Reshaping a nanobody against an anti-anti-sigma factor

The target is an anti-anti-sigma regulatory factor from Magnetococcaceae, or possibly one domain of it. All structures and binding outcomes here are computed, not measured.

Target sequence: MTFSDSGEIVVTQNDSETVIRVRGRFNVQQLFEVNNIRPSDQPNHSYIIDLTETEFLDSSGMGIILRLREQVSGTKENMVIRNARPGIRRLLETVQFDKLFTVL

Starting nanobody: QVQLVESGGGLVQPGGSLRLSCAASRSLSDMFGMGWYRQAPGKERESVASHLKGFGPVYADSVKGRFTISRDNAKNTVYLQMNSLKPEDTAVYYCTTLDMIDNRLSWGQGTQVTVSS

The predicted pose of the binder on its target:
Amino acid sequence: MTFSDSGEIVVTQNDSETVIRVRGRFNVQQLFEVNNIRPSDQPNHSYIIDLTETEFLDSSGMGIILRLREQVSGTKENMVIRNARPGIRRLLETVQFDKLFTVL
Amino acid sequence: QVQLVESGGGLVQPGGSLRLSCAASRSLSDMFGMGWYRQAPGKERESVASHLKGFGPVYADSVKGRFTISRDNAKNTVYLQMNSLKPEDTAVYYCTTLDMIDNRLSWGQGTQVTVSS
Repeated sequence: MTFSDSGEIVVTQNDSETVIRVRGRFNVQQLFEVNNIRPSDQPNHSYIIDLTETEFLDSSGMGIILRLREQVSGTKENMVIRNARPGIRRLLETVQFDKLFTVL
Repeated sequence: QVQLVESGGGLVQPGGSLRLSCAASRSLSDMFGMGWYRQAPGKERESVASHLKGFGPVYADSVKGRFTISRDNAKNTVYLQMNSLKPEDTAVYYCTTLDMIDNRLSWGQGTQVTVSS
């Protein structure tokens, strides 16, 4: 049973930004919640993927992040990934997510 | 852990072309991203190109329009076609991948590309 060790996702949205916080594991289990994020019609809206509490990120999670970028018609300037732990940051950089996202 | 072996480097004049190859020890279908980094003497390693599963190719601005990444799934090999080469492209080129099976990064040993008149 994987219920107790699955990641948790919290999405908050206001006029200027959508913040997606993932706690624990960022993998295929977050697909439905991310698919439900609606693009904002506000100008200059930012999408922030906050990995402060993310302990694990795999290829399925990275695929979901790419899907979100397409879903909201994102750009490097308005798609931010922040607070990744060093190991996760290394993964993101090695697959060149820093070319598609602002990685902080 | 997947093994990566680069080949195809060499000396070429400005304006010339080279094709780099990166042979993987396992199926490319198991790899999330396969691509290339480079490092010139005294400089930091920088991204060049990557092919991301389900998304496609991504290129550094400095090589867009000149370099093309491609794959041959039957040979488990990724290619970097480098056209219109410039002296600033001189570097050791490294093949990299993220293996979806074990979620581990792998790097090749590097191949030297020198662009000089």

Numbering runs sequentially along each chain, without an antibody numbering scheme. The nanobody sits against a largely helical, hydrophobic face of the target. In CDR1, F32 rests on target S59, M62, G63, V95 and F97. In CDR2, L52, F55 and V58 together cover target L66, V95, F97, K99 and L100. CDR3 runs from target L57, D58 and S59 across to R90, L91 and T94, while the framework hydrogen-bonds to target E93, Q96 and K99.

Every replacement is made in the nanobody. Each candidate is built from, and compared with, the working design, which is the best one so far.

1. What does F32I+F55Y do in CDR1 and CDR2? Result: the candidate is far less likely to bind, by the model. F32 lies against target M62, V95 and F97, and F55 against target L66 and L100. One replacement removes a flat ring and the other adds a hydroxyl. No reliable pose emerges, and the two effects cannot be separated.

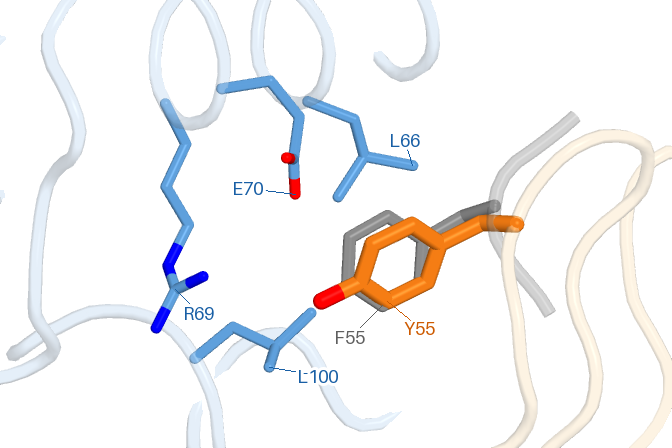
F55Y overlaid on the earlier pose near target L66, R69, E70 and L100, with the old side chain gray, the new one orange and target residues blue. Dashes in these pictures mark polar contacts in a single prediction; a bond that most other predictions lack is treated as absent in the text.

2. How does L98G+N103L fare in CDR3? Result: it is predicted to bind much worse. Glycine removes the side chain that meets target M62 and V95, and leucine lacks the amide that suits N103 to hydrogen bonding with the backbone of target L57. Either could matter, but the model cannot place the complex with confidence.

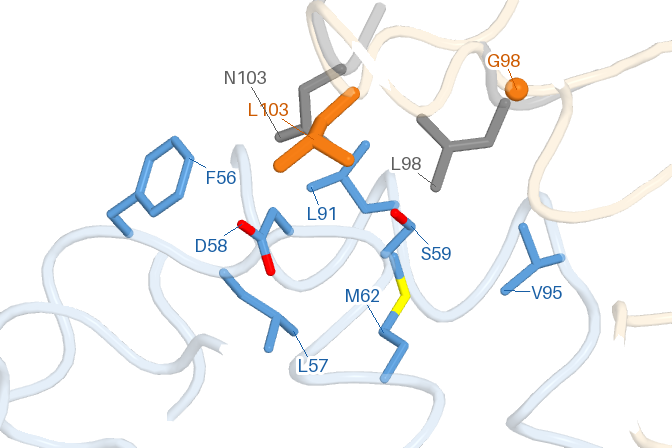
L98G and N103L overlaid on the earlier pose, with target F56 through S59, M62, L91 and V95.

3. What about M100H, also in CDR3? Result: a much weaker binder is expected. M100 leans on target S59, and a rigid, polar ring may fit less easily than flexible methionine. With the new pose uncertain, that modest contact does not explain so large a drop.

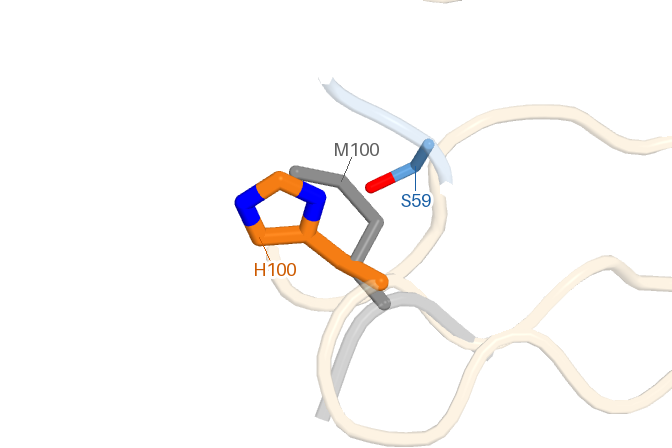
M100H overlaid on the earlier pose beside target S59.

4. What happens with F32H+F55W? Result: the pair is predicted to be strongly deleterious, and no dependable pose forms. Histidine brings polar atoms to the patch around target M62 and F97, while tryptophan needs more room beside target L66 and L100. Both positions stay aromatic, so aromaticity alone appears insufficient.

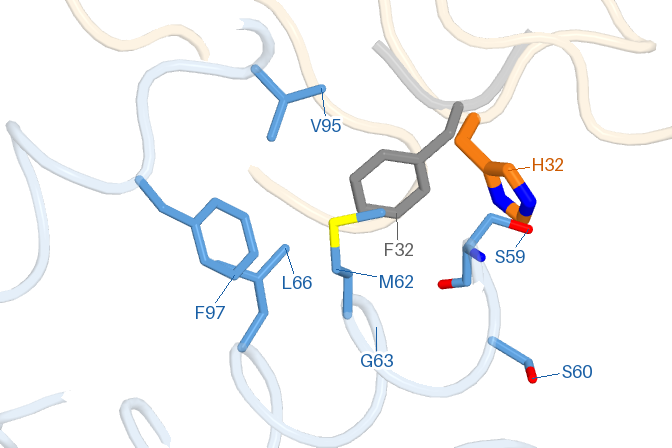
F32H overlaid on the earlier pose, with target S59, S60, M62, G63, L66, V95 and F97.

5. What does F32M do alone? Result: by the model, binding becomes far less likely. Methionine is hydrophobic but lacks the broad, rigid face that phenylalanine presents to target M62, G63 and F97. This replacement is enough to leave the pose in doubt, which suggests that shape matters here.

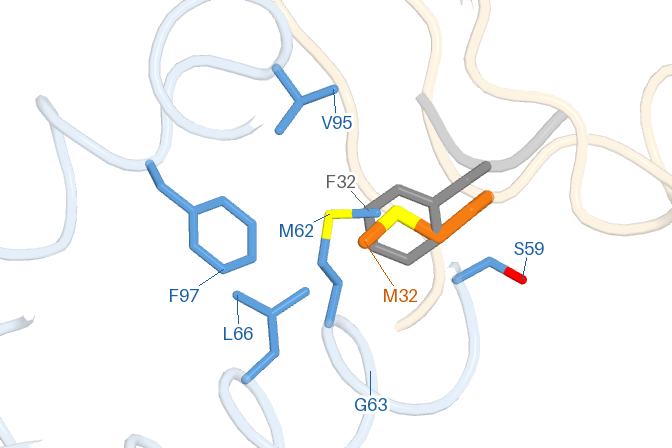
F32M with target S59, M62, G63, L66, V95 and F97.

6. How does N103P affect the design? Result: the candidate is predicted to bind much worse, with no trustworthy placement. N103 sits against target D58 and hydrogen-bonds to the backbone of target L57. Proline cannot donate a hydrogen bond and also restricts the loop, and either could unsettle CDR3.

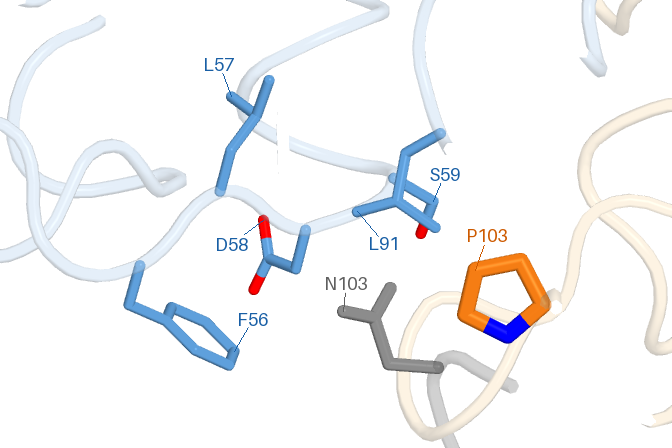
N103P overlaid on the earlier pose, with target F56 through S59 and L91.

7. And F32L? Result: this is expected to be a far weaker binder, again without a settled pose. Leucine, like methionine, offers grease without a ring. The target patch around M62, G63 and F97 seems to favor phenylalanine specifically, so the starting sequence remains the working design.

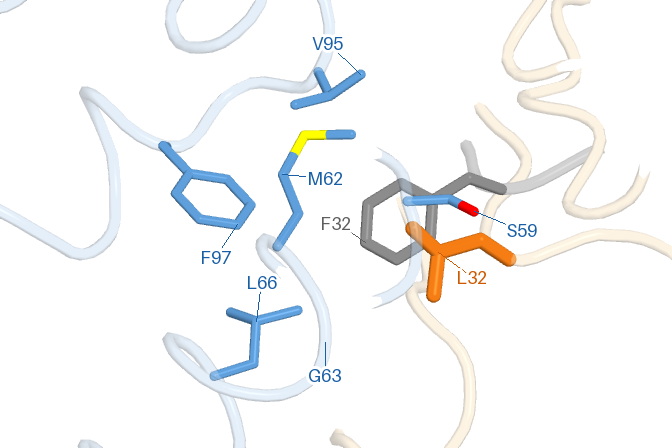
F32L with target S59, M62, G63, L66, V95 and F97.

8. What does G33F+F55Y do in CDR1 and CDR2? Result: the candidate is predicted to bind better, and it becomes the working design. G33 has no steady contact, whereas F33 covers target V95, which F32 gives up. Y55 stays against target L100. Nanobody Y37 moves its hydrogen bond from the backbone of target E93 to that of T94, and nanobody S47 and N103 gain bonds to target Q96 and S59, respectively. Extra hydrophobic burial is a plausible cause, but neither replacement is tested alone.

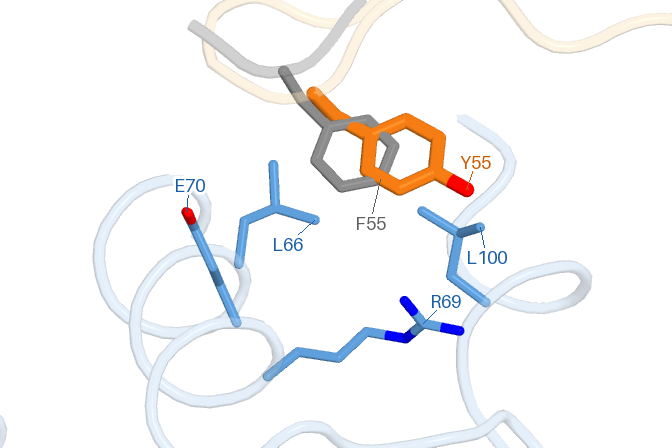
F55Y with target L66, R69, E70 and L100.

9. How does F33K compare? Result: it is predicted to be highly deleterious. Lysine hydrogen-bonds to the backbone of target T94 but gives up the ring's contact with V95, and nanobody Y37 loses its own bond to that backbone. Although F32 returns to target V95, a charged group is probably a poor fit beside this nonpolar surface.

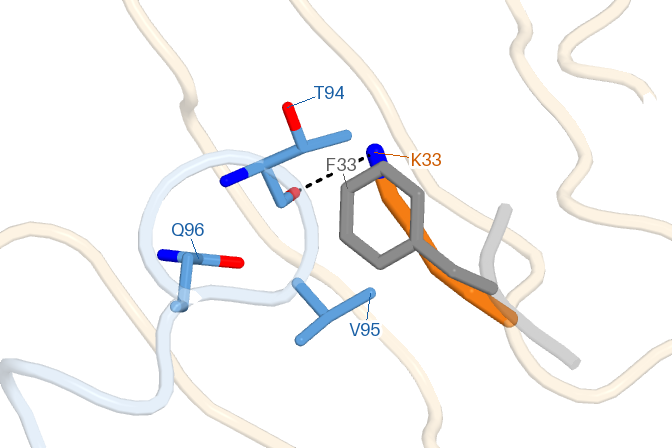
F33K with target T94, V95 and Q96.

10. What comes of L105F in CDR3? Result: the model makes binding more likely, and F105 is carried forward. Phenylalanine keeps leucine's contacts with target L91 and T94 and extends to V95, while nanobody L98 eases away from target L91. The larger ring probably covers this hydrophobic stretch of helix more fully.

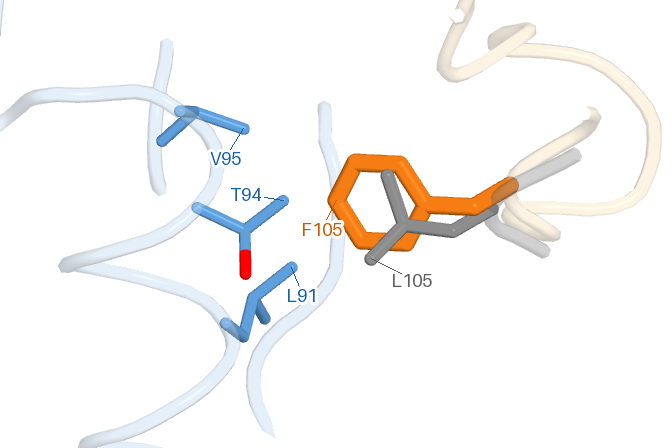
L105F with target L91, T94 and V95.

11. What is the effect of Y55R in CDR2? Result: a much weaker binder is expected. Arginine preserves the tyrosine's contacts with target L66 and L100 and forms a salt bridge with target E70. It also brings a positive charge close to target R69. That repulsion, along with the lost ring, may outweigh the salt bridge.

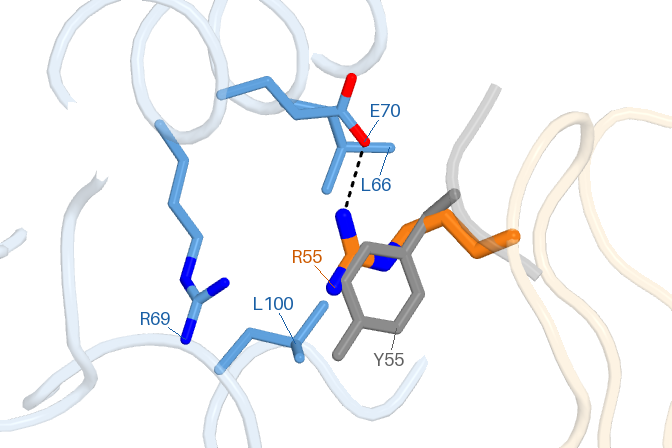
Y55R with target L66, R69, E70 and L100.

12. What about V58Y, further along CDR2? Result: the candidate is far less likely to bind, by the model. In the working design, valine meets target Q96 and K99. Tyrosine keeps K99 and reaches target L100 but lets go of Q96. A long ring may suit this spot less well than a compact, branched side chain.

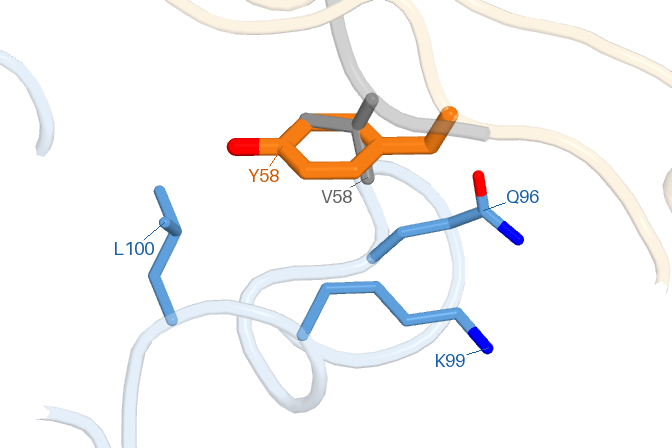
V58Y with target Q96, K99 and L100.

13. How does F33V+S50R fare in CDR1 and CDR2? Result: it is predicted to bind much worse. Valine shrinks the side chain covering target V95, while arginine adds bulk and charge where serine only grazes target Q96. Lost coverage and crowding are both possible, but the pose is too uncertain to tell.

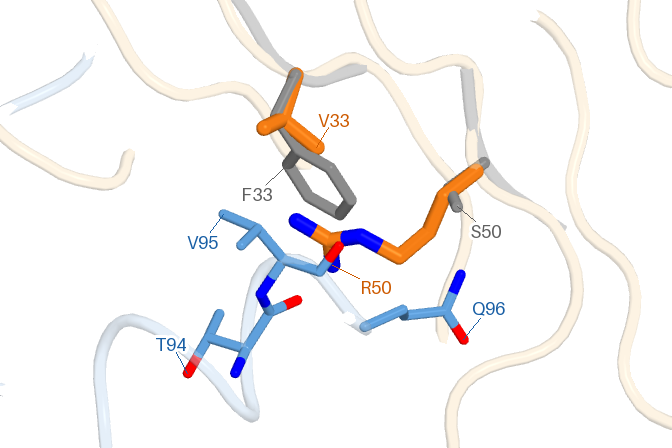
F33V and S50R overlaid on the earlier pose, with target T94, V95 and Q96.

14. What happens with Y59V+L98E in CDR2 and CDR3? Result: the combination is predicted to be strongly deleterious, and the model finds no convincing pose. Nanobody Y59 only brushes target K99, and L98 lightly touches target M62, L91 and V95. Glutamate may be costly in those oily surroundings, though losing the tyrosine could also contribute.

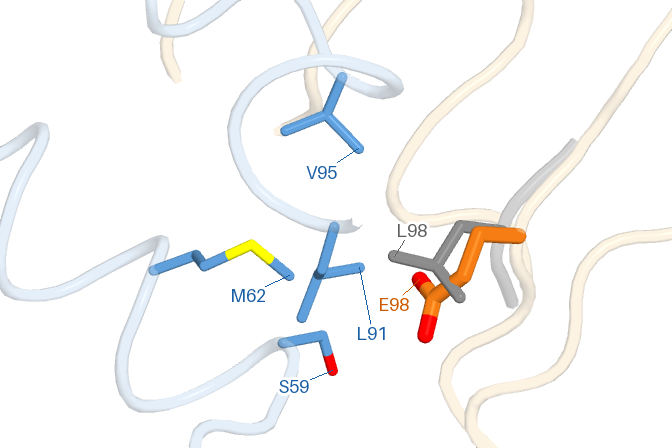
L98E with target S59, M62, L91 and V95.

15. What does L52W do in CDR2? Result: predicted binding is much worse. Leucine rests on target F97. Tryptophan also reaches target L66, V95, Q96 and L100 and hydrogen-bonds to the backbone of V95. Nearby, nanobody Y55 gains a bond to target R69 and V58 leaves target K99. The richer contacts do not explain the result, though the large ring may strain the fit.

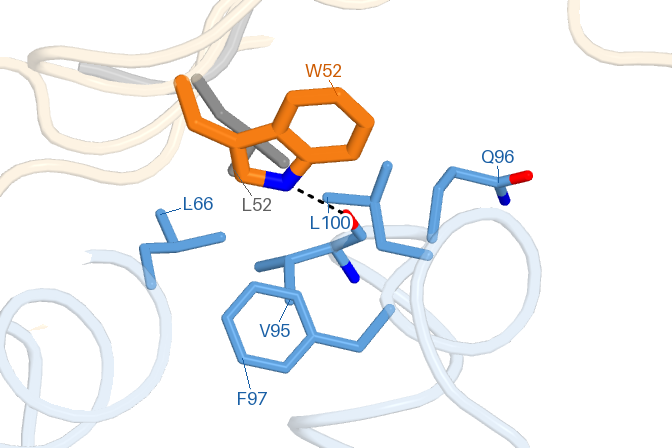
L52W with target L66, V95, Q96, F97 and L100.

16. How does V58I compare? Result: the candidate is expected to be a stronger binder and takes over as the working design. Isoleucine retains valine's contacts with target Q96 and K99 and adds L100. Tyrosine also reaches target L100, but at the cost of Q96, so the benefit probably comes from extending the branched shape without losing the existing fit.

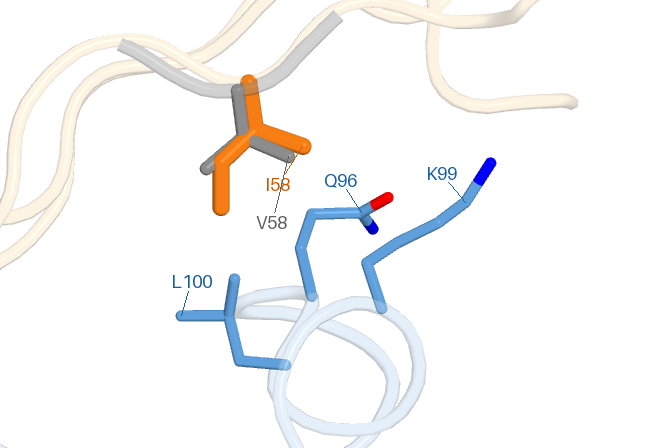
V58I with target Q96, K99 and L100.

17. What comes of N103R in CDR3? Result: by the model, the candidate is far less likely to bind. Asparagine now hydrogen-bonds to target S59, including its backbone. Arginine instead lies along target F56, L57 and D58 and bonds to the L57 backbone. Nanobody D99, M100 and D102 form backbone bonds to target S59 and S60, but these apparently fail to replace the asparagine's anchoring.

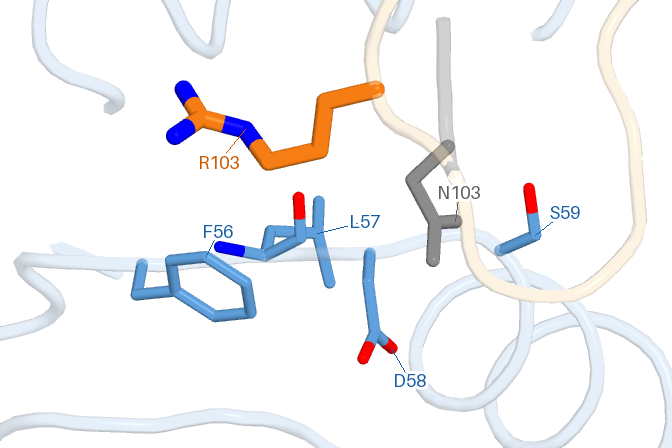
N103R with target F56, L57, D58 and S59.

18. And L98V? Result: it is predicted to bind much worse. Leucine lightly touches target M62, L91 and V95, while valine only skims target S59 and L91. Nanobody M100 settles against target S59, and N103 trades its bonds to that serine for one to the backbone of target L57. Despite its faint contacts, L98 may help hold CDR3 in position.

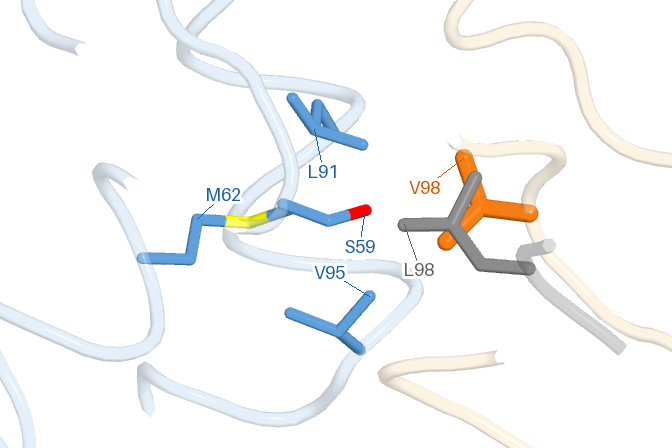
L98V with target S59, M62, L91 and V95.

19. What is the effect of N103S? Result: a weaker binder is expected. The shorter serine only brushes target F56, L57, D58 and L91, and the asparagine's bonds to target S59 disappear. As with arginine, nanobody D99, M100 and D102 make backbone bonds to target S59 and S60. Staying small and polar may soften the loss, but the amide seems to have the better reach.

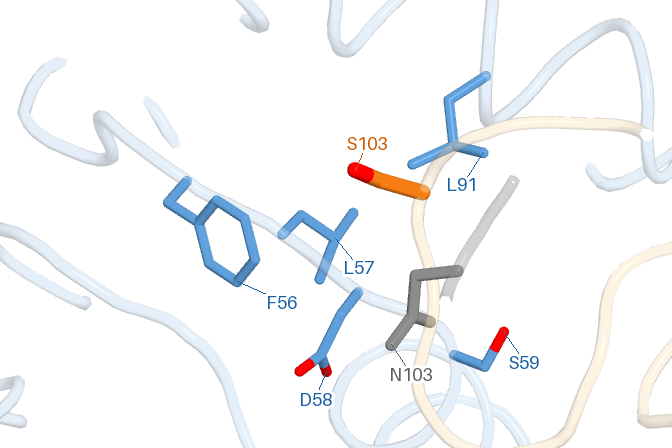
N103S with target F56 through S59 and L91.

The best design overall is candidate 16, carrying G33F+F55Y+V58I+L105F. It is predicted to bind far better than the start, and its interface is modelled with confidence.

Final nanobody: QVQLVESGGGLVQPGGSLRLSCAASRSLSDMFFMGWYRQAPGKERESVASHLKGYGPIYADSVKGRFTISRDNAKNTVYLQMNSLKPEDTAVYYCTTLDMIDNRFSWGQGTQVTVSS

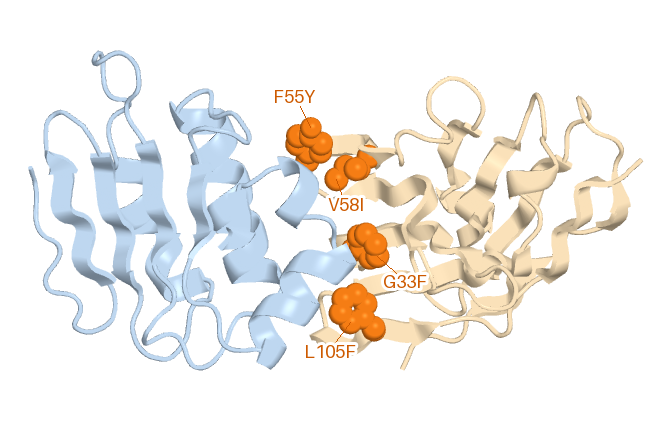
The whole final complex, with the target pale blue, the nanobody pale orange and side chains that differ from the start as orange spheres.

What does this target want from a binder? The predictions favor well-fitted hydrophobic side chains across its helices. On the nanobody, that means F32 against target S59, M62, L66 and F97, F33 over target V95, and F105 along target L91, T94 and V95. In CDR2 they favor L52 against target L66 and F97, an uncharged ring such as Y55 against target L66 and L100, and a branched I58 spanning target Q96, K99 and L100.

The favored polar anchors are nanobody N103, bonded to target S59, and framework Y37 and S47, bonded to target Q96, with Y37 also holding the backbone of target T94. Leucine at nanobody position 98 and methionine at 100 are worth keeping, even though their direct contacts are modest.

The predictions argue against replacing nanobody F32 or N103, putting a positive charge at position 33 or 55, and fitting large rings at 52 or 58. They favor extending hydrophobic coverage while preserving the existing fit, and an added salt bridge or hydrogen bond is not enough by itself to improve predicted binding.